The target is a restriction endonuclease type IV Mrr domain-containing protein from Methanocella, possibly just one domain of it.

Target sequence: MIGDDIEGLSWQEFEEYIRDLLEHHDFEVQFRKVFRSPERGYQIDVVAFRRGLCLCIDGKKYGRGRHRPSSLKEQAKLHYERCLAHERAFGIRSIPVIVSWLDDALMVENGCIFVPIDRLNDFLLNLDAYLSDMGF

Starting nanobody, numbered sequentially along the chain: QVKLQESGGGLVQPGGSLRLSCASSVPISSFSQMGWYRQAPGKQRELVAGIASDGFTRYADSVKGRFTISRDDAKNTVFLQMNSLTTEDTAVYYCNAVSWDRSDTEAYWGQGTQVTVSS

Co-folded model of the target and the binder:
Amino acid sequence: MIGDDIEGLSWQEFEEYIRDLLEHHDFEVQFRKVFRSPERGYQIDVVAFRRGLCLCIDGKKYGRGRHRPSSLKEQAKLHYERCLAHERAFGIRSIPVIVSWLDDALMVENGCIFVPIDRLNDFLLNLDAYLSDMGF
Amino acid sequence: QVKLQESGGGLVQPGGSLRLSCASSVPISSFSQMGWYRQAPGKQRELVAGIASDGFTRYADSVKGRFTISRDDAKNTVFLQMNSLTTEDTAVYYCNAVSWDRSDTEAYWGQGTQVTVSS
């Protein structure tokens, strides 16, 4: 159970946790993948491949402090655009996923699948069913 | 050096059918995925259909039920059967192949074949 430890993780450790969980589910992972379109460069926290699926994952850790994150809706728009750029660059359907810190519902917002970190293992175990139900 | 060669494009009336082929210079089992993209004038290149090495397929919503992707590993060829064509399907269709591992993703593209749907 990692949920109790998650508040103590740095941003980098949170991303590493996501990578490790994807690898435990037999994904082949490209970590902090850098790529370019003709217009600009991009980075995706975790790009995970498994048998014709490509999940492009952005981790959003929140904590108390003097910095507050942008609206998750706006960050979803940016991640959706980043995943479209990845799809165009490599010719792979790139499913945009945001792994959130907050105890949210597992849902679709602005083209991205939101998965709370404490639901990520269940999401991956039942991936085909979730993707079908959500129209992915 | 990987080469992808498309064929089967052309002019067709609305409601018609075409079958595109993409021949690979190397065994297609060596790729993680193959697929078809299309680009209409003034638009960005978009996914049409993909097929993984294990036969798993994906389709754009706009072509589901009308287009079928398939592969013949013995012939090193991927096919796109396009039925019930509309003018919105007019585009250059590109064959694509992708290989990936932990370190890199390599994409290969064909030259494209024109599909024109016009009455």

All complexes described here are computer models, so every binding outcome is a prediction rather than a measurement.

The first variant is Q33A, in the binder's CDR1, and the modelled interaction gets stronger. The glutamine only grazes the target's G52, G91 and I92, and alanine keeps just a light touch on G52. Elsewhere, binder N96 gains a hydrogen bond to the backbone of target G91, and binder R58 no longer sits close to the like charge of target R93. Removing a polar side chain that does little probably lets its neighbours settle better. This variant becomes the current lead.

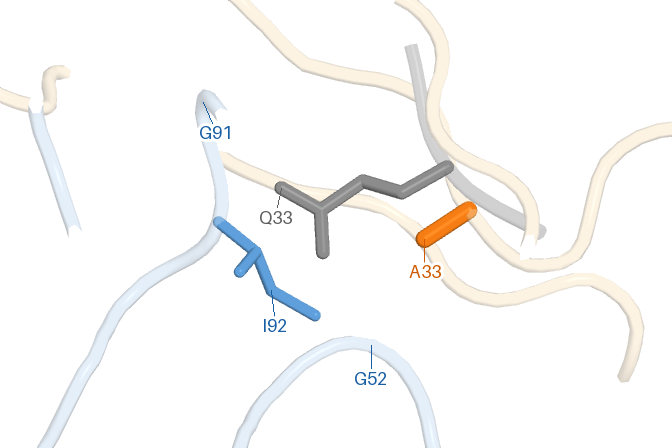
Q33A beside target G52, G91 and I92, with the old side chain in gray, the new one in orange and target residues in blue. In every panel, a dashed line is a polar contact in that particular model; a bond that most other predictions lack is treated as absent in the text.

F56R/W100F/R102S, spanning CDR2 and CDR3, ranks far lower than the current lead. Before the edits, binder F56 rests against target R51, W100 lies on target E28, F49 and I92, and R102 makes a salt bridge to target E23 and a backbone hydrogen bond to E28. The variant cannot be placed reliably, so there are no new contacts to compare. An arginine next to target R51 could be repelled, but this variant alone cannot separate the three edits.

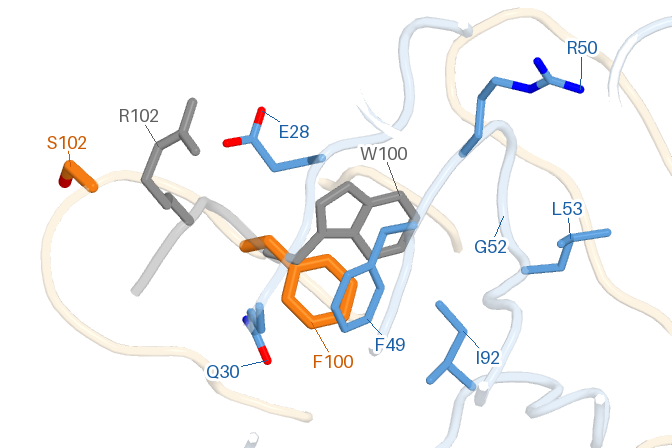
W100F/R102S laid onto the earlier design's pose, near target E28, Q30, F49 and I92.

With T105S in CDR3, the predicted loss is large. Threonine hydrogen bonds to target Q30 and K33 while nestling against F49 and F90. Serine keeps only the bond to K33. Binder S32 and W100 pick up some packing, but R102 loses its backbone bond to target E28. Threonine's methyl group likely both fills space by the aromatic rings and helps orient the hydroxyl, so T105 stays.

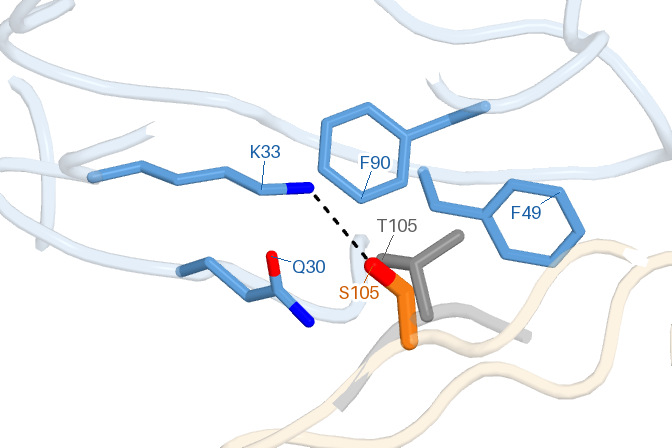
T105S with target Q30, K33, F49 and F90.

R58A, in CDR2, leaves the ranking essentially unchanged. In the current lead, the arginine leans on target L53 and forms a salt bridge with D128, whereas alanine merely brushes target R93. Binder R45 gains a backbone hydrogen bond to target R88, and W100 gains contact with target R51. Either these offset the loss or the salt bridge is worth little, as is common for exposed ion pairs. The edit is not carried forward.

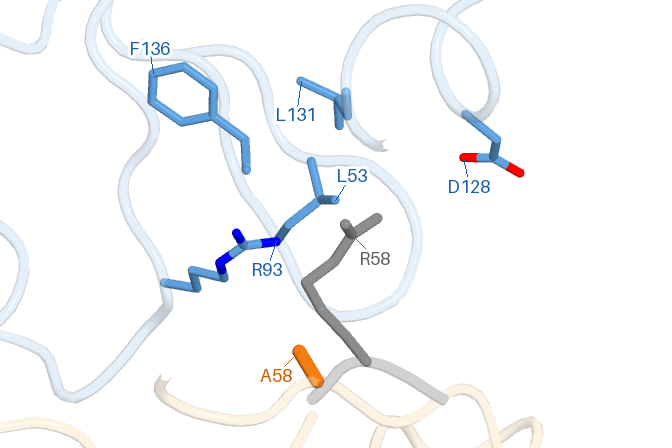
R58A near target L53, R93 and D128.

The CDR3 variant D101T/R102S/D104S is favored by the calculation. All three positions keep their backbone hydrogen bonds, 101 and 104 to target Q30 and 102 to target E28, while the salt bridge from binder R102 to target E23 disappears. This stretch seems to hold the target's strand mainly through backbone bonding, which needs no charged side chains. Removing the aspartates near acidic E28 may help, although no edit can be credited individually. All three join Q33A in the current lead.

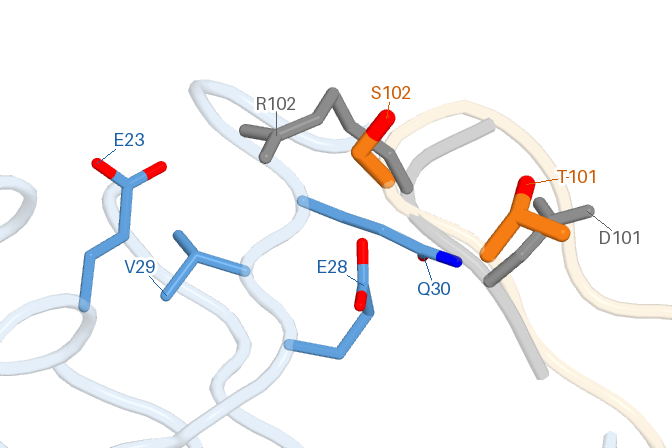
D101T/R102S alongside target E23, E28, V29 and Q30.

R58K keeps the positive charge at this CDR2 position, and the modelled interaction gets much weaker. Arginine's contact with target L53 and its salt bridge to D128 both go. The lysine lies against target R93 instead, bringing like charges together, and binder A52 loses contact with target R51. Uncompensated repulsion is a plausible cause, and would explain why lysine fares so much worse than neutral alanine. The current lead stands.

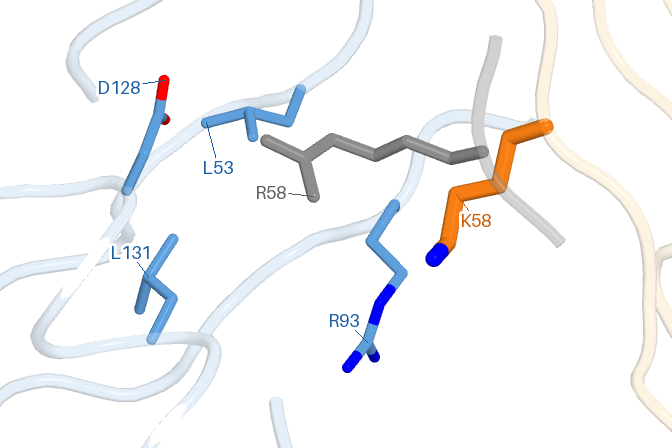
R58K among target L53, R93, D128 and L131.

D54S/F56R/V98Y is computed to be strongly unfavorable. In the current lead, CDR2 holds target R51 with a salt bridge from D54 and packing from F56, while V98 in CDR3 touches target I92. The variant has no trustworthy docked position. Taking away R51's acidic partner and adding a positive neighbour looks chemically costly, but the bulky tyrosine could also be responsible. None of these edits is kept.

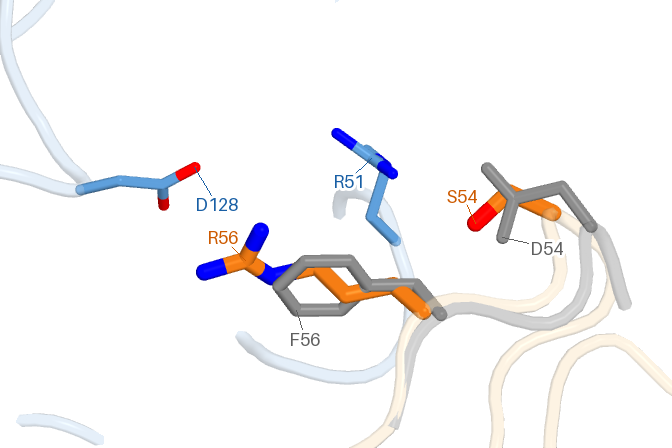
D54S/F56R laid onto the earlier design's pose, with target R51 and D128.

Back in CDR2, R58L gives a predicted gain. Leucine gives up the salt bridge to target D128, but keeps the contact with L53 and also lies against R93. An arginine such as R93 has a hydrocarbon stem that a nonpolar side chain can cover without electrostatic cost. That reading fits the series: alanine offers little surface, lysine brings repulsion, and arginine carries a charge whose salt bridge apparently adds little. R58L enters the current lead.

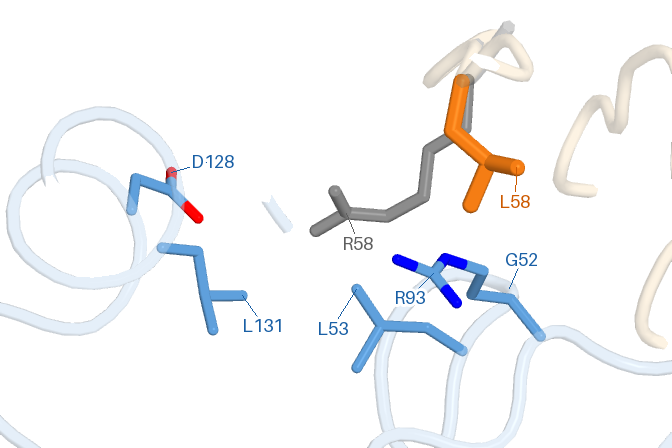
R58L with target G52, L53, R93 and D128.

For S102N in CDR3, the calculation shows no real preference. Asparagine preserves serine's backbone hydrogen bond to target E28 and adds some packing against that residue, while binder L58 loses touch with target L53. This is consistent with a position where the backbone matters more than the side chain. The current lead keeps serine.

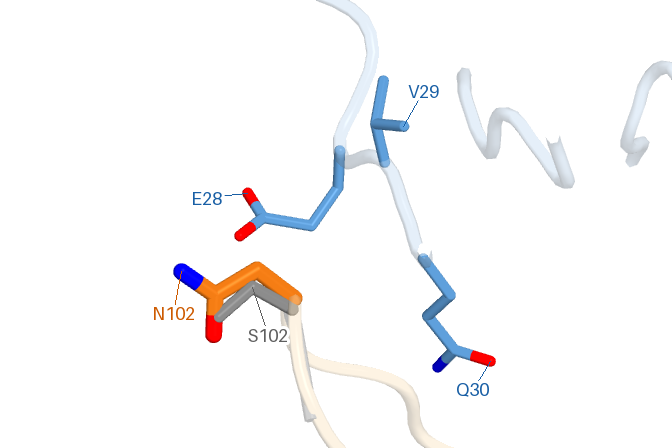
S102N next to target E28, V29 and Q30.

A52L, in CDR2, is heavily disfavored by the calculation. The alanine sits directly against target R51, which binder D54 and F56 also engage. With leucine, the modelling finds no convincing complex. The likely explanation is that a methyl group already fills the available space, and the edit is dropped.

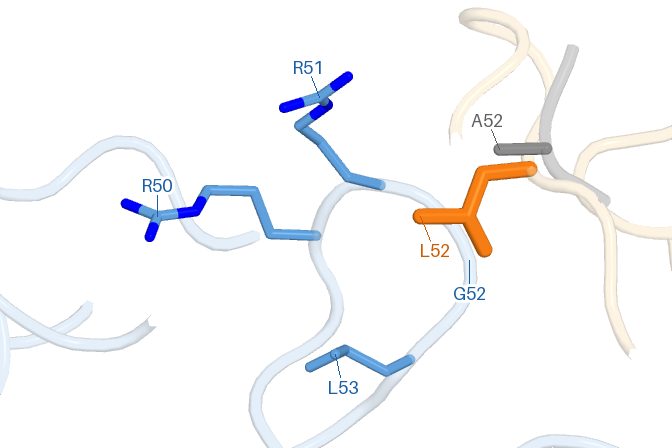
A52L laid onto the earlier design's pose, by target R50, R51, G52 and L53.

W100F, this time on its own, ranks about level with the current lead. Tryptophan in this CDR3 position covers target E28, F49, G52 and I92. Phenylalanine loses G52 but retains the others and reaches Q30, V47 and C54. Binder S32 also meets target F49, and Y37 gains a hydrogen bond to the backbone of target G91. The longer contact list brings no predicted benefit, suggesting that either ring covers this largely hydrophobic patch adequately, and W100 stays. Since R102S is also tolerated in the current lead, suspicion for the earlier F56R/W100F/R102S result falls on F56R, though it is never tested alone.

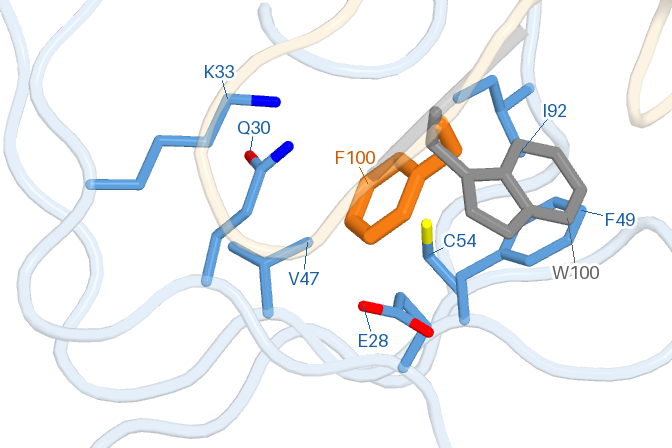
W100F surrounded by target E28, Q30, V47, F49, C54 and I92.

With A52I, the variant ranks far lower. Alanine's contact with target R51 again gives way to a complex that cannot be modelled with confidence. Isoleucine branches closer to the backbone than leucine does, yet fares similarly, which points to size rather than a particular shape as the problem. Alanine remains.

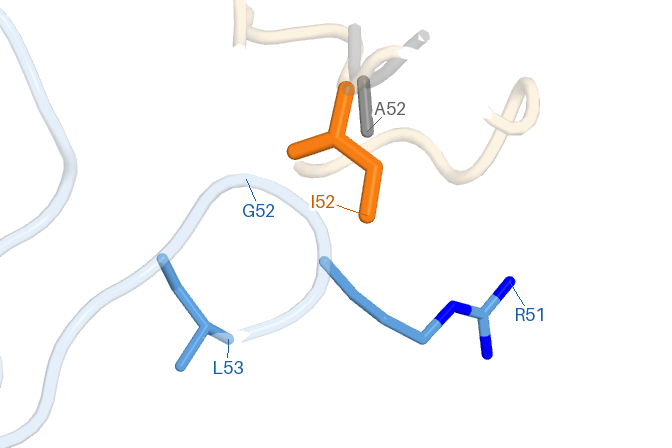
A52I laid onto the earlier design's pose, near target R51, G52 and L53.

V98L in CDR3 makes the modelled interaction much weaker. Valine only skims target F90, G91 and I92, and leucine presses more fully against F90 and I92. Binder Y37 gains a hydrogen bond to the backbone of target G91 but loses contact with E87. Binder L58 also comes away from target R93, and N96 loses its packing against target G91. The larger side chain may wedge the surfaces apart, so a light contact need not mean spare room. Valine is retained.

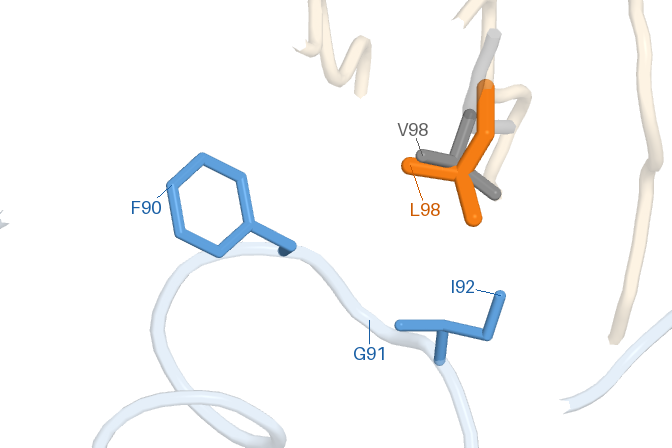
V98L facing target F90, G91 and I92.

F56Y/S104L/T105G brings a large predicted loss. The original binder residues supply packing against target R51 (F56), a backbone hydrogen bond to Q30 (S104), and hydrogen bonds to Q30 and K33 plus contact with F90 (T105). No dependable pose emerges for the variant. Glycine removes the whole threonine side chain, a reasonable suspect given T105S, but the other edits may contribute too. The current lead is unchanged.

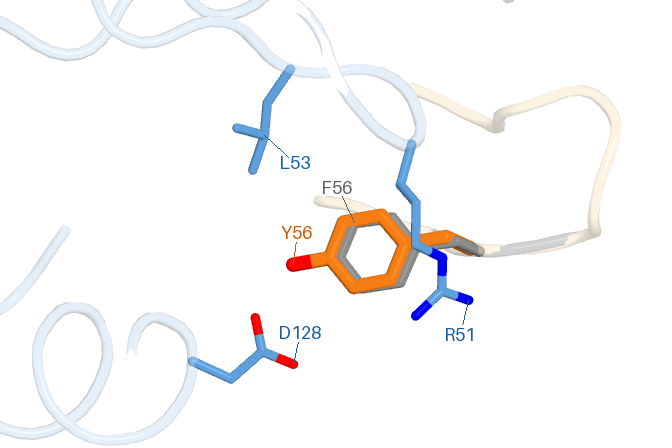
F56Y laid onto the earlier design's pose, with target R51, L53 and D128.

V98R is computed to be highly unfavorable. It replaces valine's light contacts with target F90, G91 and I92 by a long, charged side chain, and the binder's placement becomes uncertain. Burying a charge there would probably be costly. Crowding is the simpler inference, since it also fits leucine and the tyrosine-containing variant.

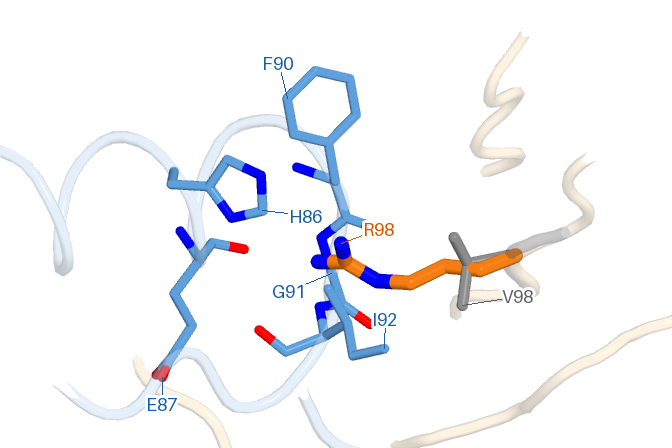
V98R laid onto the earlier design's pose, near target H86, E87, F90, G91 and I92.

The best design overall is Q33A/R58L/D101T/R102S/D104S. It ranks far higher than the starting nanobody in the calculation, although its predicted interface is only moderately confident.

Final sequence: QVKLQESGGGLVQPGGSLRLSCASSVPISSFSAMGWYRQAPGKQRELVAGIASDGFTLYADSVKGRFTISRDDAKNTVFLQMNSLTTEDTAVYYCNAVSWTSSSTEAYWGQGTQVTVSS

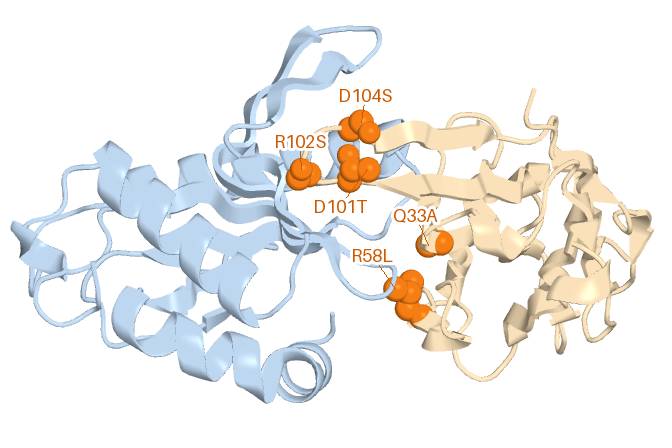
The final complex, with the target in pale blue, the binder in pale orange and the side chains that differ from the start as orange spheres.

For this target, the predictions favor a CDR3 that makes backbone hydrogen bonds to target E28 and Q30, with small neutral polar residues at binder positions 101, 102 and 104. They favor threonine at 105, bonding to target Q30 and K33 while touching F90, and an aromatic ring at 100, tryptophan or phenylalanine, over target F49 and I92. Around target R51, the favored arrangement is a small A52, an acidic D54 and an aromatic F56, though the last two are only tested in combined edits. Leucine is preferred at 58, against target L53 and R93, and alanine over glutamine at 33.

Binder Y37, Q44, L47, N96, A107 and W109 cover the target's stretch from E87 to R93. None is edited, so their importance is inferred from contacts alone. The predictions argue against enlarging binder positions 52 or 98, trimming T105, placing lysine beside target R93 and, less certainly, putting arginine beside target R51.